The target is a DUF6504 domain-containing protein from Chloroflexota, or possibly one domain of it; DUF marks a domain of unknown function. The binder is an antibody Fv, a heavy chain (H:) paired with a light chain (L:). All structures and all effects on binding described here come from a structure prediction model's view of the interface; none is measured. Residues are numbered sequentially along each chain shown.

Target sequence: MTRLLQPAERITVDLEDGAPVRFVWRGRDHRVLYLVNRWRADAEWWRVRQWREHYKLITDSGLLLVIYYDLSREAWYVQQVYD

Starting binder: VH: EVQLVESGGGLVQPGGSLRLSCAASGYDFSRYGLHWVRQAPGKGLEWVGYNVALIDSINYNEKFKGRFTISSDKSKNTAYLQMNSLRAEDTAVYYCSRSSQGSRFKYWGQGTLVTVSS VL: DIQMTQSPSSLSASVGDRVTITCRASQAIDNYLAWYQQKPGKAPKLLIYSASWLQTGVPSRFSGSGSGTDFTLTISSLQPEDFATYYCQETYSTPTTFGQGTKVEIK

Here is the predicted structure of the unmutated complex.
Amino acid sequence: MTRLLQPAERITVDLEDGAPVRFVWRGRDHRVLYLVNRWRADAEWWRVRQWREHYKLITDSGLLLVIYYDLSREAWYVQQVYD
Amino acid sequence: EVQLVESGGGLVQPGGSLRLSCAASGYDFSRYGLHWVRQAPGKGLEWVGYNVALIDSINYNEKFKGRFTISSDKSKNTAYLQMNSLRAEDTAVYYCSRSSQGSRFKYWGQGTLVTVSS
Amino acid sequence: DIQMTQSPSSLSASVGDRVTITCRASQAIDNYLAWYQQKPGKAPKLLIYSASWLQTGVPSRFSGSGSGTDFTLTISSLQPEDFATYYCQETYSTPTTFGQGTKVEIK
């Protein structure tokens, strides 16, 4: 049903008006067709702060997945893929 | 328009200290990493480290950890590089840069020269 | 740390020439490779990121290719403004590291 990637896989993302529109994952280009949901995780802000902006996306390649931006690492990752 | 202006460079004796500043404008300062990169005369580029002010995240090239301290002041949109125990090999132009994603350096200041000499 | 080795260290070329610069990483870095141009007295300018993606505003005569350990920057038809030093950078790990540079000079 859903595959949580452990570890999350790093990707490169193009943005338009602050929103992801394209990314490369496992050597292939994926264009964003639809943003399903967006949320922020600000976990452990009281110890070692983590700030992640999550995007649940549908792509032209037929993927339904979650990617996130990790502010402290300055990097995008694929977190989950839905079957 | 993103603008970055370094200042505070100059001549300093070995063993001395110097604080560089990077004044930033044209973007939300606290939400992006502000990186320091240096270049010795006639040499290549060397990454020093960065700070993400919003979350108080600081990352150093281990080579400089202990002698160099990166900090920022959000109220002034300014990043700082405190350099202590300076040596001749620290002579370089010091740039600040705002990354666009990862250590991808799209925006640069003009650089400030630090000369460490007797 | 990842070592980035550029070849050649310098080259001479004429306007209109096709120029190829290579960069080799000491370990696989996927496609996390950027290219910069630097002119004397100026800050570096980002040309290519993710090995092959052209930065906005960079002329299309610049292109990048490669993945893993071997990468290439190509200038399809050299222009007078392209005489500069070019650097590769791995953006895979911390610390991010640069190649030693390739100087492109007028023949």

The site is mostly strand surface, edged by loops that include R10, I11 and L71 to R73. It mixes oily and aromatic residues (V13, L15, V24, W51, Y69, W76) with arginines (R10, R22, R40, R49) and acids (D14, E53, E74). In the starting model the heavy chain covers R49, W51, L71, S72 and E74, while the light chain covers R10, T12, D14, R22 and V24. Each variant below is compared with the parent, the best design up to that point.

The first variant carries H:I55->M/L:W53->D. In the parent, H:I55 in CDR-H2 rests against target R49, W51, L71 and S72, and L:W53 in CDR-L2 covers T12, D14, R22 and V24. Per the model, the pair probably lowers affinity for the target by a wide margin, so the parent stays. Neither new residue is placed reliably. One likely factor is that aspartate gives up a broad aromatic ring and brings a negative charge near D14, but the edits are not separated.

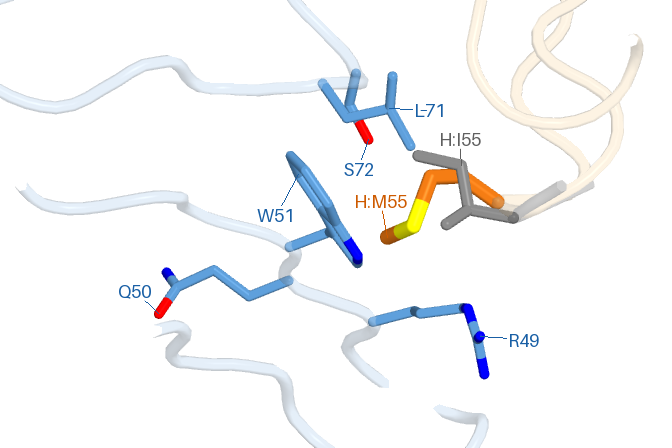
H:I55->M beside target R49, Q50, W51, L71 and S72, with the old side chain gray, the new one orange and the target blue. The close-ups each come from a single predicted structure, whose polar contacts are dashed; the text follows the consensus of the predictions, so the two can differ.

Next comes L:Y32->F in CDR-L1. The tyrosine hydrogen-bonds to the backbone of target R10 and also lies against that residue. Binding outlook for L:Y32->F: likely positive, and the variant becomes the parent. The hydrogen bond is gone, but F32 keeps its contact with R10 and adds one with I11. Phenylalanine is the oilier ring, which probably suits the isoleucine.

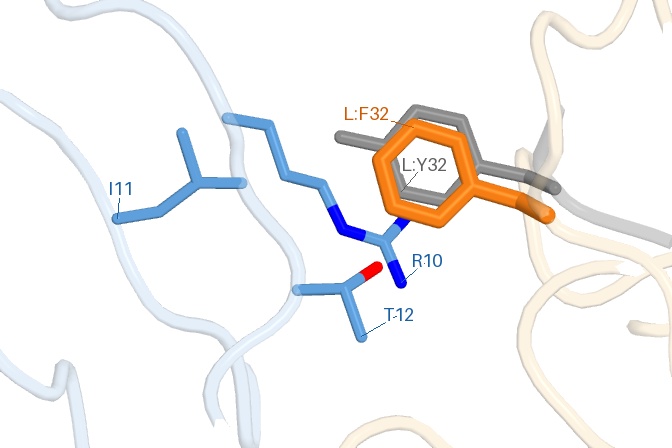
L:Y32->F near target R10, I11 and T12.

The third variant is H:R31->K/H:L54->P. H:R31 in CDR-H1 sits near target R40, a like charge, while H:L54 in CDR-H2 touches W51 and hydrogen-bonds to R49 through its own backbone. A quick pass on the pair: it seems to hurt binding badly, and the parent is kept. The model settles on no dependable position for either residue. Proline stiffens the backbone just where the parent uses it for a hydrogen bond, a plausible cause, though lysine's share is unknown.

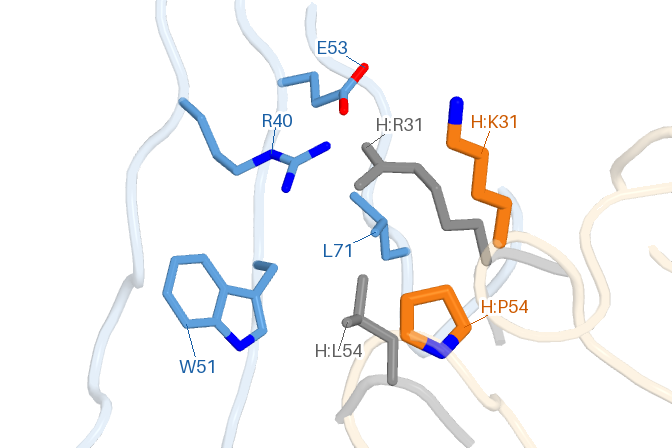
H:R31->K and H:L54->P near target R40, W51, E53 and L71.

H:I55->N/H:G102->R follows. H:I55 still covers target R49, W51, L71 and S72; H:G102 in CDR-H3 pairs backbone to backbone with E74. It seems that the two edits, placed together in the parent, are unfavorable to binding, so they are dropped. N55 keeps R49 and L71, gains a hydrogen bond to S72 and loses W51. R102 keeps the backbone pairing and reaches R10 and E74. Its positive charge beside that of R10 may be a cost, but asparagine could equally be responsible.

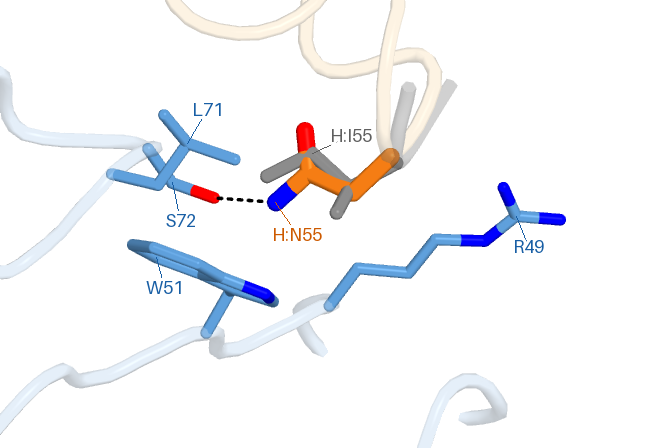
H:I55->N beside target R49, W51, L71 and S72.

H:Q101->R changes CDR-H3 alone. Q101 hydrogen-bonds to the backbone of target V13 and to W76. Incorporating arginine is predicted to reduce affinity sharply, and the parent stands. The model finds no trustworthy placement for R101, so there are no new contacts to explain the loss. Arginine is longer than glutamine and charged, and this parent may simply not accommodate it.

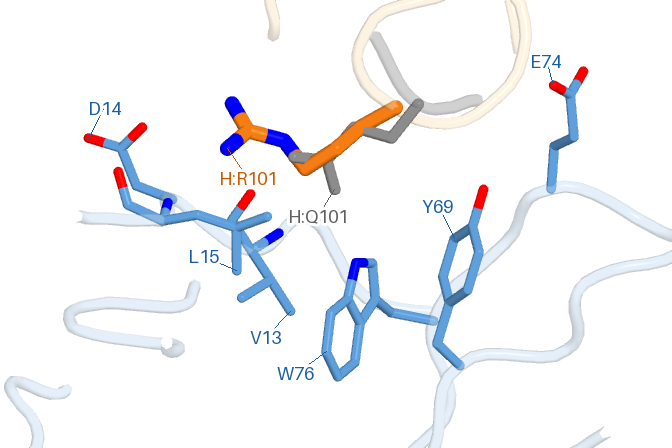
H:Q101->R laid onto the earlier design's pose, near target V13, D14, L15, Y69, E74 and W76.

In H:S57->Y, a small CDR-H2 serine that only grazes target S72 becomes a large aromatic residue. H:S57->Y on the binder: predicted binding is flat versus the parent, which is retained. Y57 makes fuller contact with S72, while L:F32 loses its touch on I11. The gain and the loss may offset each other.

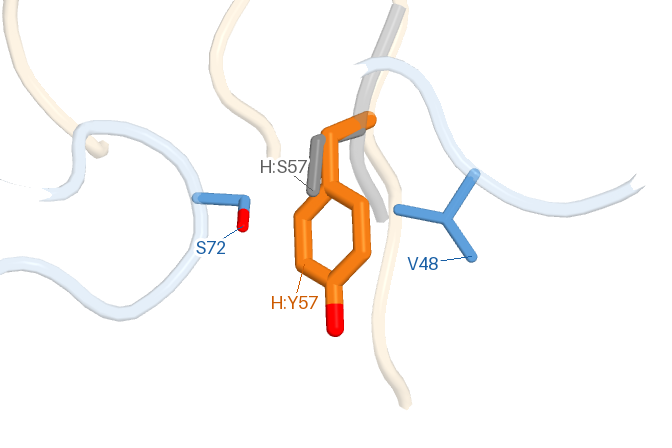
H:S57->Y near target V48 and S72.

L:W53->Y exchanges one aromatic residue for another. The tryptophan covers target T12, D14, R22 and V24. Per the model, the edit probably does not alter affinity for the target, and the parent remains. Y53 stays on R22 and V24 and hydrogen-bonds to D29, but gives up T12 and D14; L:F32 again loses I11. Keeping an aromatic ring probably preserves much of what this position offers.

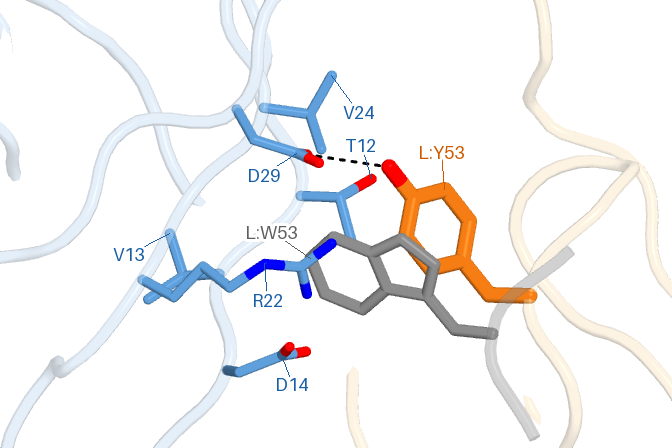
L:W53->Y near target T12, V13, D14, R22, V24 and D29.

H:N59->V lies toward the end of CDR-H2, where the asparagine makes only slight contact with target S72. Binding outlook for H:N59->V: likely neutral, with no change of parent. V59 has no lasting contact with the target. Little was resting on this side chain, so its polarity probably matters little.

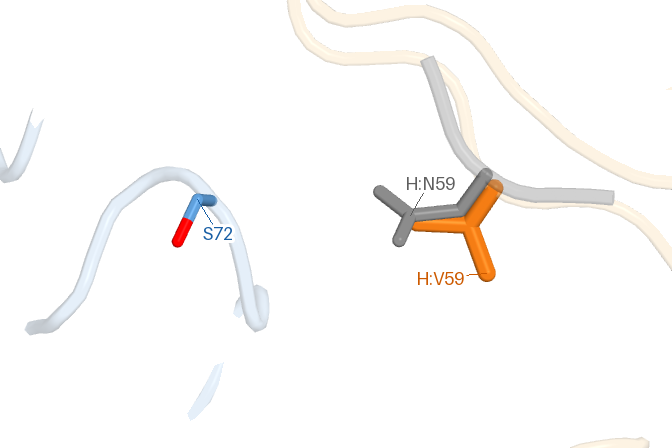
H:N59->V near target S72.

H:I55->T returns to position 55, where the isoleucine touches target R49, W51, L71 and S72. A quick pass on the edit: it seems to help binding, and this variant is the new parent. T55 keeps R49 and L71, loses W51 and hydrogen-bonds to S72. Nearby, H:R31 forms a salt bridge with E53, H:S57 meets S72 and L:N31 hydrogen-bonds to T12, while the backbone pairing of H:G102 with E74 disappears. Threonine is small and partly polar, which probably suits a spot between L71 and S72. N55 made the same direct contacts in a losing pair, so those contacts alone do not explain the gain.

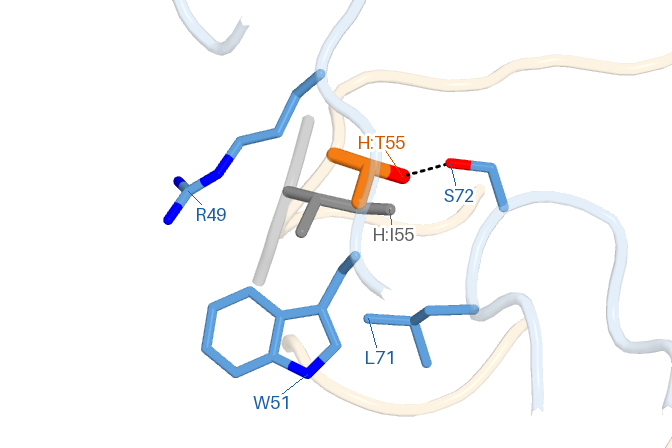
H:I55->T beside target R49, W51, L71 and S72.

H:L54->Q/H:G102->I comes next. H:L54 touches target W51 and L71 and bonds to R49 through its backbone; H:G102 is only lightly in contact with Y69 and E74. It seems that this pair, when placed in the parent, is unfavorable to binding, and it is not carried forward. Q54 still lies on W51 and L71 but loses the backbone bond to R49. I102 regains backbone pairing with E74, and H:Q101 recovers V13 and W76, yet L:N31 and L:F32 both let go of T12. Polar glutamine is probably a poorer match than leucine for W51 and L71, though the edits are not separated.

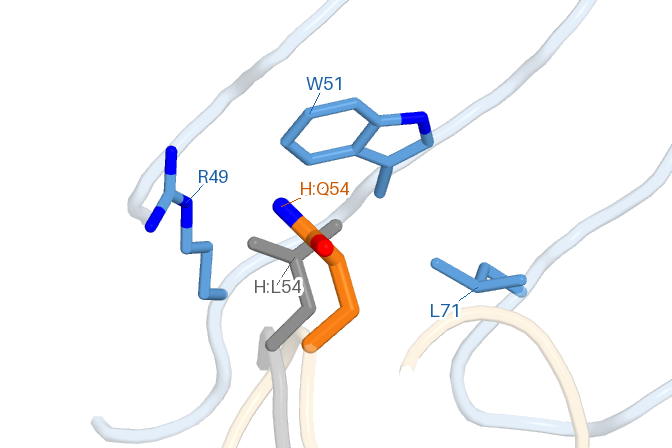
H:L54->Q near target R49, W51 and L71.

L:F32->L replaces the ring that touches target R10, I11 and T12 with a branched oily side chain. Incorporating leucine is predicted to reduce affinity strongly, so F32 stays in the parent. L32 holds R10 and T12 but not I11, and on the heavy chain L54 and T55 both lose L71. Leucine is oily too, so the missing aromatic ring is the likelier problem.

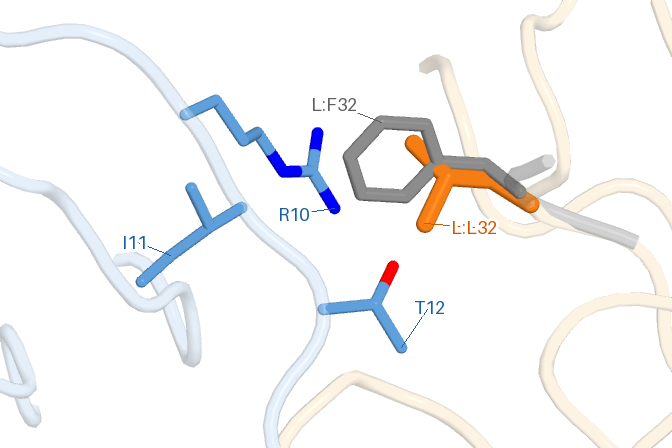
L:F32->L near target R10, I11 and T12.

H:S57->Y/H:Q101->R combines two edits already seen singly, now in a parent with T55. Here S57 touches target S72 and Q101 touches L15. The pair on the binder: predicted binding is up versus the parent, and the variant takes its place. Y57 covers S72 and R73. R101 reaches L15 and Y69, forms a salt bridge with E53 and hydrogen-bonds to W76 through its backbone, while H:R31 gives up its own salt bridge with E53. Arginine's charge probably suits E53, but whether the gain needs both edits, or the changed parent, is unresolved.

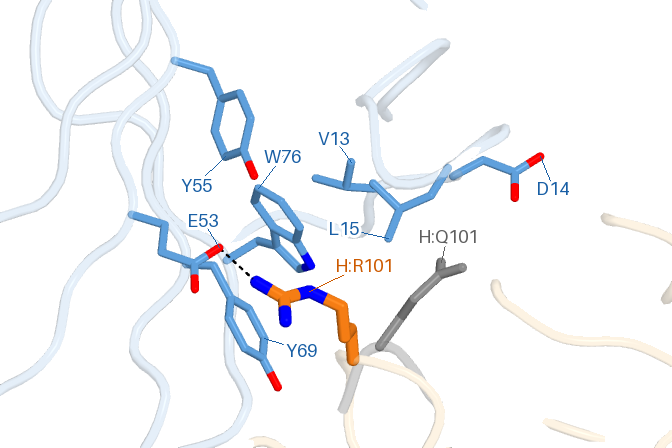
H:Q101->R near target V13, D14, L15, E53, Y55, Y69 and W76.

H:Y50->F removes a single hydroxyl from CDR-H2. Y50 hydrogen-bonds to the backbone of target S72 and rests against E74. Per the model, the edit probably lowers affinity for the target by a wide margin, and the parent is unchanged. F50 keeps E74 but cannot make the hydrogen bond. Around it, H:R31 shifts from W51 toward R40, E53 and L71, and H:L54 loses its backbone bond to R49. The lost hydroxyl is the likely root of the trouble.

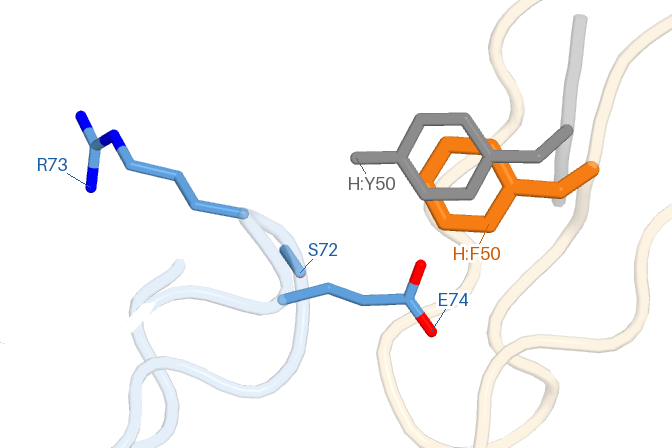
H:Y50->F near target S72, R73 and E74.

L:T91->D puts an acid into CDR-L3, where the threonine hydrogen-bonds to target R10 through its backbone. Binding outlook for L:T91->D: likely neutral, so the parent holds. D91 keeps that bond and adds a salt bridge with R10, and H:R104 forms another with E74. Meanwhile contacts from H:R31 to W51, H:L54 to L71 and H:R101 to L15 are lost, which may cancel the benefit of the well-matched charge.

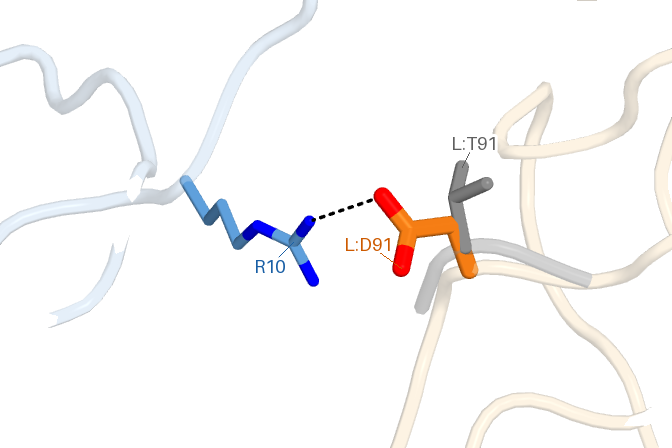
L:T91->D near target R10.

H:R31->F/L:S50->N pairs a CDR-H1 edit with one in CDR-L2. H:R31 touches target W51 and sits near the like charge of R40; L:S50 both touches T12 and hydrogen-bonds to it. A quick pass on the pair: it seems to hurt binding, and neither edit is kept. F31 retains W51, and N50 retains both interactions with T12. Elsewhere H:V52 loses S72, and L:N31 and L:F32 lose T12. The direct contacts do not explain the result, and relieving the like charge near R40 is evidently not enough to make this pair succeed.

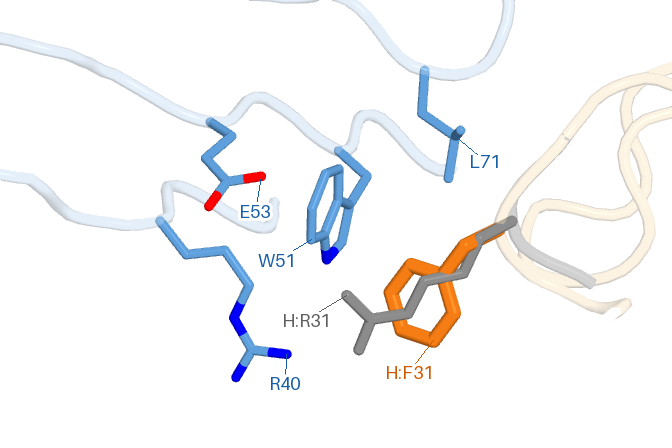
H:R31->F near target R40, W51, E53 and L71.

H:Y57->L tests the tyrosine now in the parent, which covers target S72 and R73. It seems that leucine, when placed in the parent, is strongly unfavorable to binding, and Y57 remains. L57 has only marginal contact with S72 and none with R73; H:V52 also loses S72, and H:L54 loses its backbone bond to R49. Leucine lacks the broad, partly polar ring that probably suits this polar edge.

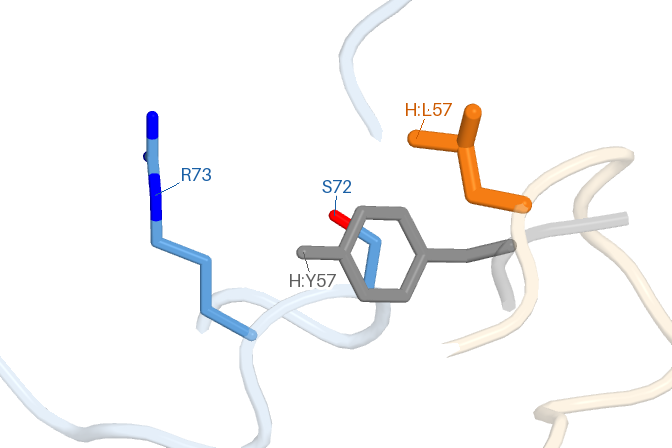
H:Y57->L near target S72 and R73.

H:Y50->P goes back to the tyrosine that hydrogen-bonds to the backbone of target S72 and lies against E74. Incorporating proline is predicted to reduce affinity severely, so the parent keeps Y50. No convincing placement emerges for P50. Proline has neither the ring nor the hydroxyl, and it also restrains the loop, so a loss is unsurprising.

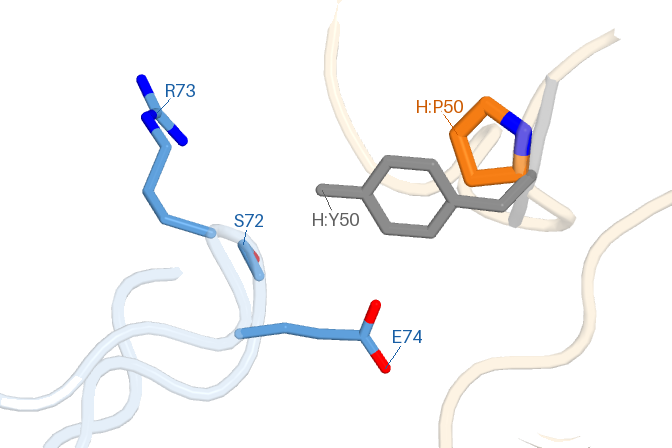
H:Y50->P laid onto the earlier design's pose, near target S72, R73 and E74.

H:V52->E/L:W53->K introduces two charges. H:V52 touches target L71 and S72, and L:W53 spreads over T12, V13, D14, R22, F23 and V24. The pair on the binder: predicted binding is far down versus the parent, which is kept. The model cannot place either residue with assurance. Glutamate is a poor match for oily L71, and lysine replaces an aromatic ring with a positive charge near R22; either could contribute.

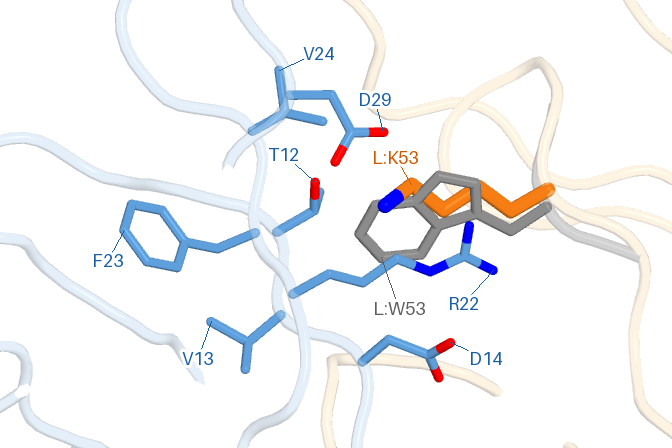
L:W53->K laid onto the earlier design's pose, near target T12, V13, D14, R22, F23, V24 and D29.

The best design overall is therefore the parent that came from H:S57->Y/H:Q101->R. It differs from the start by H:I55->T, H:S57->Y, H:Q101->R and L:Y32->F, and is predicted to bind far better than the start, with a confidently modelled interface.

Final binder: VH: EVQLVESGGGLVQPGGSLRLSCAASGYDFSRYGLHWVRQAPGKGLEWVGYNVALTDYINYNEKFKGRFTISSDKSKNTAYLQMNSLRAEDTAVYYCSRSSRGSRFKYWGQGTLVTVSS VL: DIQMTQSPSSLSASVGDRVTITCRASQAIDNFLAWYQQKPGKAPKLLIYSASWLQTGVPSRFSGSGSGTDFTLTISSLQPEDFATYYCQETYSTPTTFGQGTKVEIK

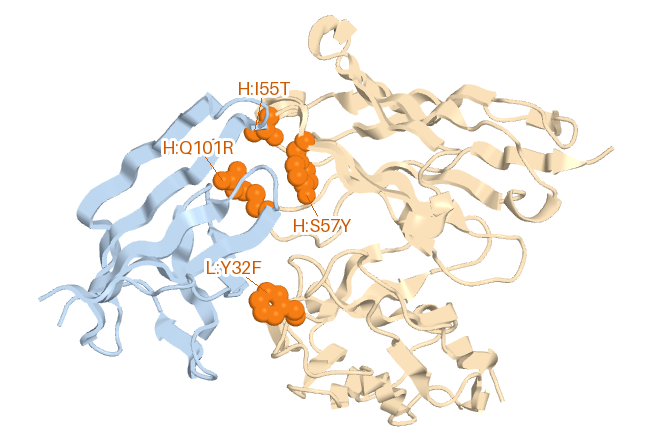
The whole final complex, target pale blue and binder pale orange, with the side chains that differ from the start as orange spheres.

What does this target want from a binder? On the light chain, the predictions favor phenylalanine at L:32, against R10, I11 and T12; leucine there is much worse. L:53 favors an aromatic residue over T12 to V24: tryptophan and tyrosine rank alike, while aspartate and lysine appear only in failing pairs.

On the heavy chain, Y50 is the clearest anchor. It needs both its ring and its hydroxyl, at S72 and E74, and neither phenylalanine nor proline substitutes. Position 55 favors small, partly polar threonine beside R49, L71 and S72. Tyrosine at 57 and arginine at 101 work as a pair, reaching S72 and R73 on one side and E53, L15 and Y69 on the other. Leucine at 57 is costly, and arginine at 101 fails in the earlier parent, so its value depends on context.

Other advice is more tentative because the edits came in pairs. It seems prudent to keep leucine at H:54, valine at H:52, glycine at H:102 and arginine at H:31. H:N59 and L:T91 tolerate the single changes tried, so they offer room to vary but no demonstrated gain. Above all, the predictions favor matching each patch: rings and oily groups over the oily strands, hydroxyls near S72, positive charge at E53, and no proline or stray charge in the central heavy-chain loop.